# Side-chain changes in a minibinder against ST18

The binder covers a surface of the Enterobacteriaceae protein ST18 where a helical stretch lies beside several strands and their loops. Aromatic and aliphatic side chains share this surface with charged groups and exposed backbone. The binder, 68 residues long, meets it mainly through its second and third helices.

Target sequence: MNNNNGIVKNDSDWLTALDFVKDVKGSPKHLTFHIYQKNAFLHDFGSYWVLYIELNGDFRQVPTDTFIRLCNILAVSKEYKQMGIFQSNKKWYLCQLFNKDNNHRANMSKAIMQHTLASLLDKQFDKLEQASTSDTTMPPTHLFSDIGRIV

Starting binder sequence: MKLEDLKKLGKKIVEELKKMKEEDIFEELNKVNLALIEKAKTKKDKDNVKEVIEEMNKDLIDYLEEKS

Backbone model:
Amino acid sequence: MNNNNGIVKNDSDWLTALDFVKDVKGSPKHLTFHIYQKNAFLHDFGSYWVLYIELNGDFRQVPTDTFIRLCNILAVSKEYKQMGIFQSNKKWYLCQLFNKDNNHRANMSKAIMQHTLASLLDKQFDKLEQASTSDTTMPPTHLFSDIGRIV
Amino acid sequence: MKLEDLKKLGKKIVEELKKMKEEDIFEELNKVNLALIEKAKTKKDKDNVKEVIEEMNKDLIDYLEEKS
């Protein structure tokens, strides 16, 4: 019997059903993969999973005001309020808890939403880096306005 | 806002969040983060709040992993 190279049986099949999830490796406890071109991993905490999607940029260079704006978005957005930020090994991740009793479509929709936010945050971080090399007066709500239209 | 006082507050917040259902922890943490940020007036206060939020996030993730 072959030991599958990172294919997880039954209880996380919703993940491999996503056509933008590639290179799934690891064990049922900890799967690593790509969501499009982003590094990601799914960790099994027993009663639930937590999905981590790596954010671009050097975390050591994230300005405090940028971090604060992200916290505001997560706190006030109906769509993102159950997502968190995790920092480990000088990297940043957008994380979200997945209940194991959700149907596959609900979990797939949650994962798509999480990746969409992660992608928009990367674009906004790139714009903030460009703005910090030039004199910026951009208002905070304008900078993140597109995030509120992803539902 | 002294950093050591904020760290003590952060530890107390984490202990209260651990009493909640795991599915609610991030939403409640995000509300607390917003409250801390609204009180931070100076750049030093904002830097201190960022550090405390990072510590709370780590402590909560460690707690969730410990329960698994």

All structures here are predicted, and each outcome is computed from the modelled interface, not measured. Each variant makes one change to the working design, the best so far, and is compared with it. Residues belong to the binder unless marked as the target's.

## E27Q

What happens when E27, on helix 2, becomes glutamine?

Prediction: The variant scores far below the starting design. Glutamine still lies against target K81 but cannot form glutamate's salt bridge with it. The two side chains are similar in size, so the lost charge is the likely cause.

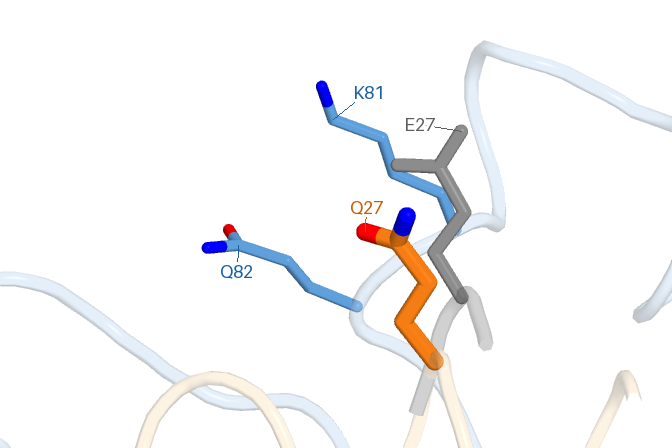
E27Q beside target K81 and Q82, with the old side chain gray, the new one orange and target residues blue. Each close-up shows one of several predicted models, with close polar atoms joined by dashes; a bond that most other predictions lack is treated as absent in the text.

## E27H

How does histidine fare at the same position?

Prediction: It scores below the working design, so E27 stays. Histidine touches target K81 and adds a backbone-to-backbone hydrogen bond, but the salt bridge disappears, as does N30's bond to that lysine's backbone. A mostly neutral ring seems a poor substitute for the acid.

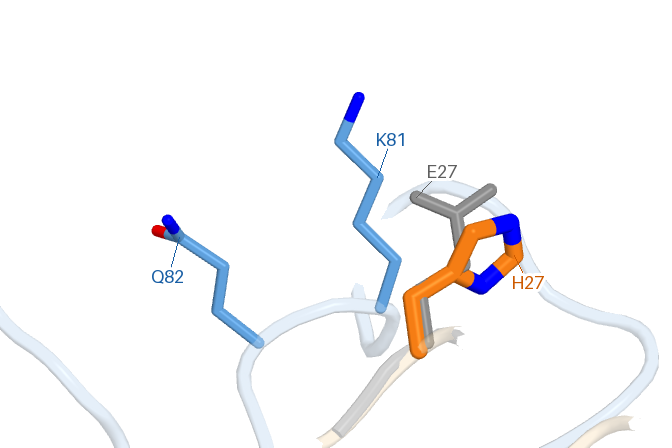
E27H with target K81 and Q82.

## E65I

What does isoleucine do in place of E65, near the end of helix 3?

Prediction: This variant scores above the working design and replaces it. Glutamate rested against target F45, whereas isoleucine only grazes target Y52, which hardly explains the gain. Elsewhere, F26 and L29 reach target F86, although other contacts are lost, including N57's hydrogen bond. The benefit may come from a shift in how the binder sits.

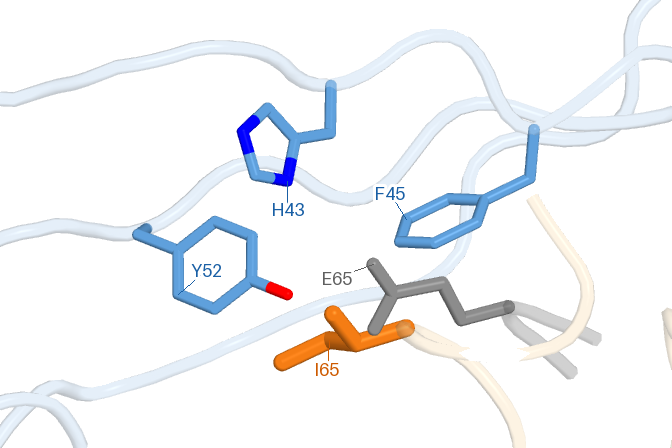
E65I with target H43, F45 and Y52.

## K50W

What follows when K50, on helix 3, becomes tryptophan?

Prediction: The result scores far below the working design. Lysine lay along target T64 and F67, while the variant cannot be placed reliably, leaving its contacts unknown. A rigid double ring may not fit where the flexible chain did.

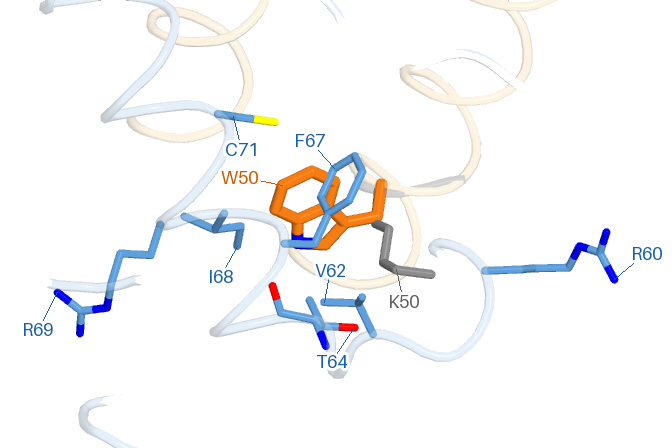
K50W laid onto the earlier design's pose, near target residues including T64, F67 and I68.

## E54F

How does phenylalanine compare with E54, one turn along helix 3?

Prediction: E54F scores above the working design and is carried forward. Glutamate touched only target F67; the ring also reaches target R60 and W92, probably burying more of this aromatic patch. Nearby, E51 gains a salt bridge with target R60, and K50 a hydrogen bond to the backbone of target V62.

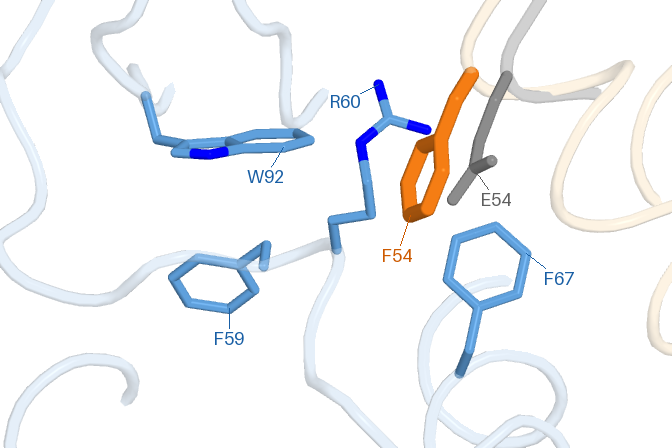
E54F among target F59, R60, F67 and W92.

## I61L

Does it matter if I61, on helix 3, becomes its isomer leucine?

Prediction: Leucine scores above isoleucine and joins the working design. Both touch target Y52 and F86, but now N57 regains its hydrogen bond to the backbone of target I85, I65 meets target F45, and S68 bonds to target H43. Moving the side-chain branch outward may let the helix settle better.

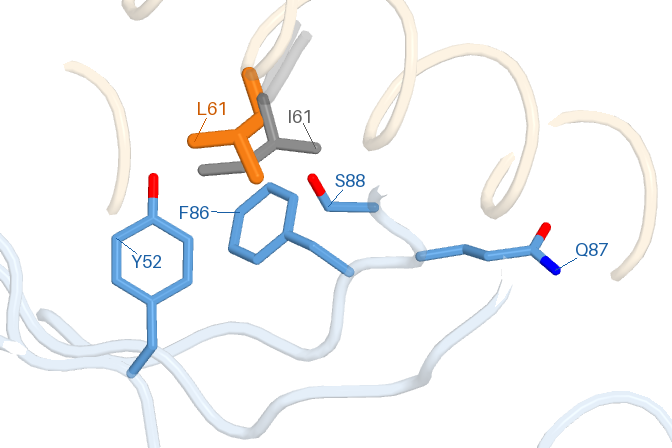
I61L with target Y52, F86, Q87 and S88.

## L61S

What if that leucine becomes serine?

Prediction: The variant scores far below the working design, which keeps L61. Serine still reaches target F86 but loses target Y52, and E23's hydrogen bond to target S47 goes too. A small polar group probably covers these two rings poorly.

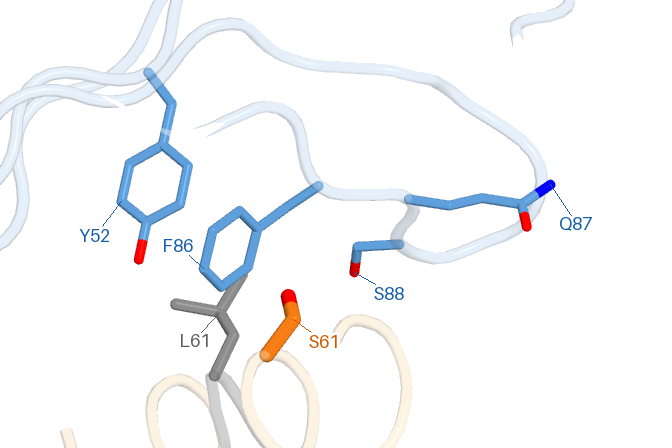
L61S with target Y52, F86, Q87 and S88.

## I37A

What comes of trimming I37, on helix 2, to alanine?

Prediction: The two designs score about level, and I37 stays. Alanine keeps the contact with target I68 and gives up target C71, while K46 gains a salt bridge with target D65. Either the lost contact matters little or the new pairing offsets it.

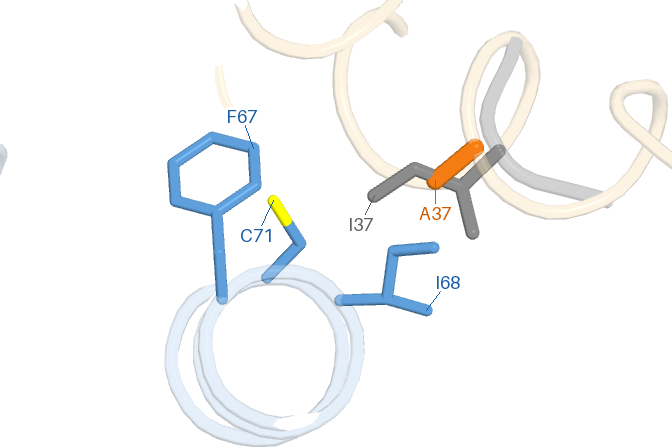
I37A beside target F67, I68 and C71.

## L64G

How does the design respond to glycine at L64, late in helix 3?

Prediction: It scores below the working design. Leucine's contact with target F45 nearly vanishes, and E22 and E23 lose their hydrogen bonds to target Y48 and S47, although S68 gains one to target K29. Glycine removes nonpolar surface and may also loosen the helix.

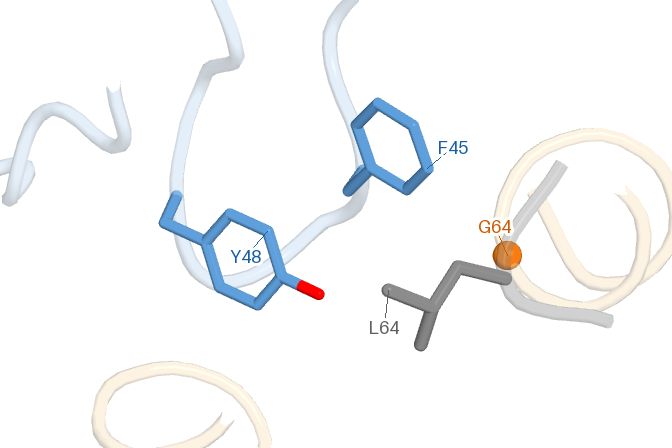
L64G with target F45 and Y48.

## F26D

What is the effect of replacing F26, on helix 2, with aspartate?

Prediction: F26D scores far below the working design. The ring nestled among target V50, Q82, M83, F86, C95, Q96 and L97; with aspartate, no dependable arrangement of the complex emerges. Burying a charge in this largely nonpolar site is probably costly.

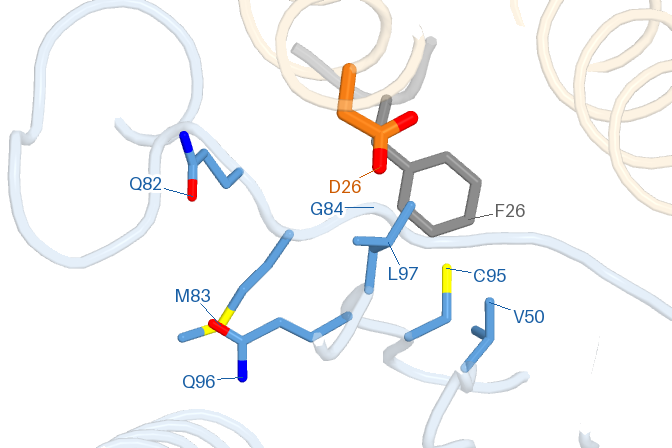
F26D among target residues including V50, M83, C95 and L97.

## K44Q

What happens when K44, on helix 3, becomes glutamine?

Prediction: The variant scores about the same as the working design and is not adopted. Neither side chain touches the target consistently, which probably explains the tie.

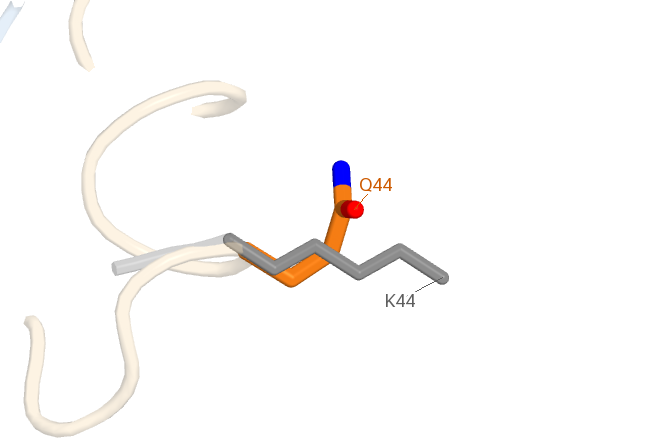
K44Q, with no target residue close enough to be drawn.

## F54Y

How does tyrosine compare with the phenylalanine now at position 54?

Prediction: It scores on a par with the working design, so F54 remains. Both rings contact target F59, R60, F67 and W92. Tyrosine adds a hydrogen bond to the backbone of target F59, while F26 loses touch with target M83. The ring itself seems to supply the benefit here.

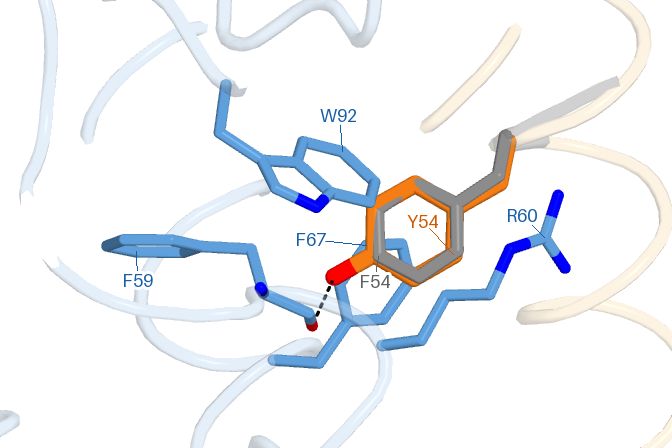
F54Y among target F59, R60, F67 and W92.

## N30D

What if N30, on helix 2, trades its amide for aspartate's acid?

Prediction: This change scores below the working design. Aspartate still sits against target L74 and A75 but loses the hydrogen bonds to the backbone of target K81 and M83. Asparagine can donate hydrogen bonds to backbone carbonyls and aspartate's charged group cannot, which likely accounts for the drop.

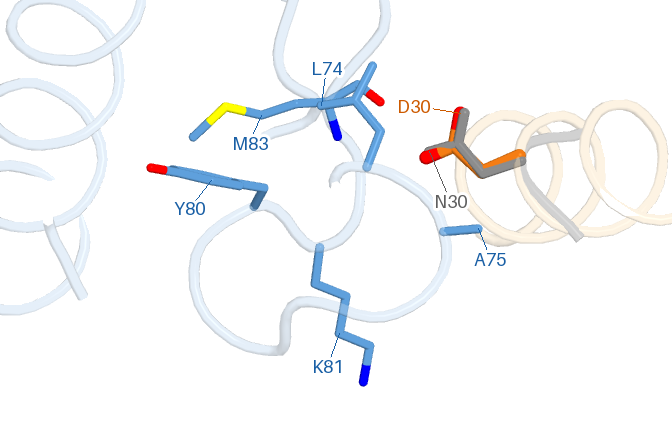
N30D with target L74, A75, Y80, K81 and M83.

## D47G

How does glycine fare in place of D47, on helix 3?

Prediction: The variant scores roughly even with the working design, which keeps D47. The hydrogen bond to target T64 gives way to a faint touch, and N30 gains a bond to the backbone of target L74. The original bond may be worth little, or its loss may be offset.

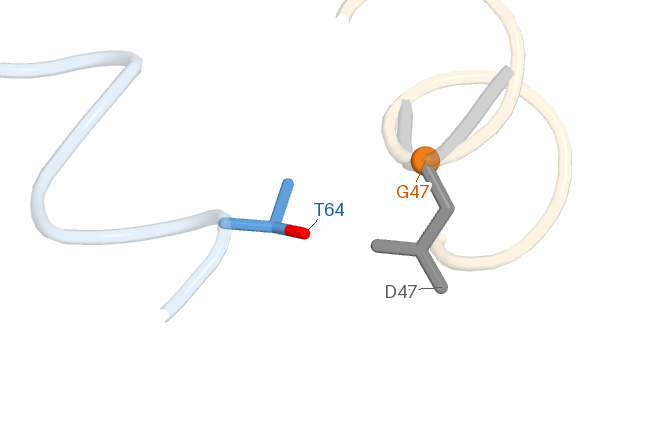
D47G beside target T64.

## F26T

What does threonine do in place of F26?

Prediction: It scores far below the working design. Of the ring's partners, threonine keeps only target Q82 and M83, and the hydrogen bonds from E22 and E23 to target Y48 and S47 disappear. Threonine is uncharged, so the two variants at this position together suggest a need for nonpolar bulk.

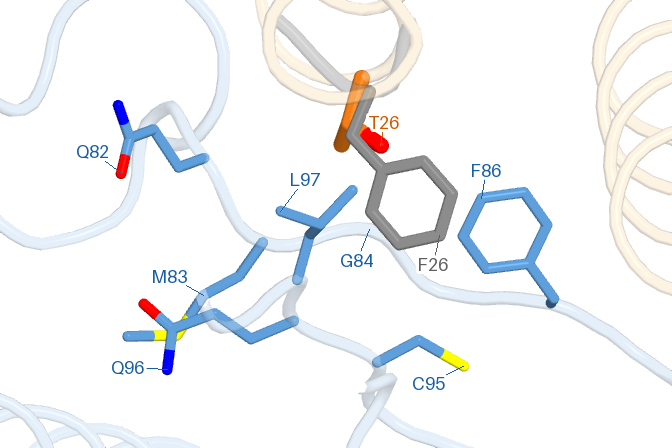
F26T among target residues including Q82, M83, F86 and L97.

## I65M

What follows when I65 becomes methionine?

Prediction: Methionine scores below isoleucine, which stays. The longer chain keeps target F45 and adds target H43, but E22 and E23 lose their hydrogen bonds to target Y48 and S47. A local gain may come at the cost of the fit on the neighboring helix.

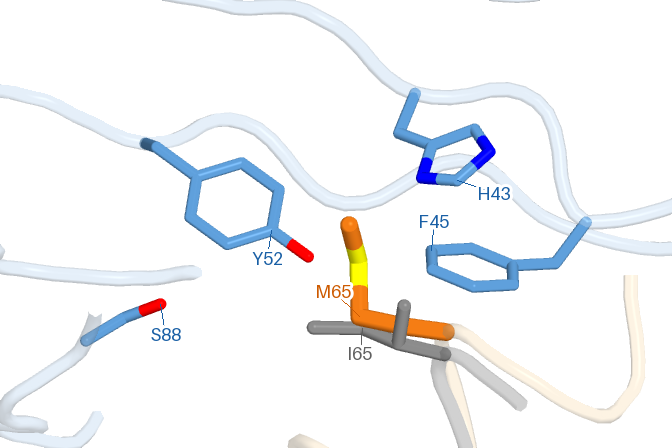
I65M with target H43, F45, Y52 and S88.

## The final design: E54F, I61L and E65I

The best design carries these three changes, all on helix 3, and scores far above the start, with a confidently predicted interface.

Final binder sequence: MKLEDLKKLGKKIVEELKKMKEEDIFEELNKVNLALIEKAKTKKDKDNVKEVIFEMNKDLLDYLIEKS

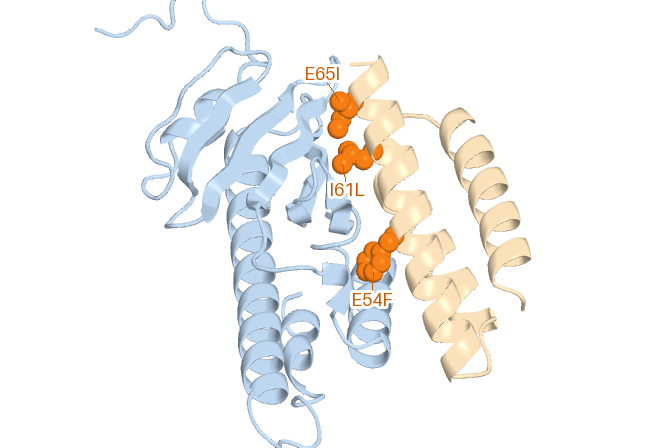
The whole final complex, with the target pale blue, the binder pale orange and the side chains that differ from the start as orange spheres.

## What this target wants from a binder

On helix 2, the predictions favor a large nonpolar ring at position 26, an acid at 27 to pair with target K81, and an amide at 30 to bond with the target's backbone. On helix 3, they favor a flexible lysine at 50, phenylalanine or tyrosine at 54 beside target F67 and W92, and leucine at 61 against target Y52 and F86. Leucine at 64 and isoleucine at 65 cover target F45. Positions 37, 44 and 47 each tolerate the one change tried.

The predictions argue against small polar residues at 26 or 61, removing the charge at 27, adding an acid at 30, tryptophan at 50, glycine at 64, and glutamate or methionine at 65. An added contact does not ensure better predicted binding, so judge each change by what happens across both helices.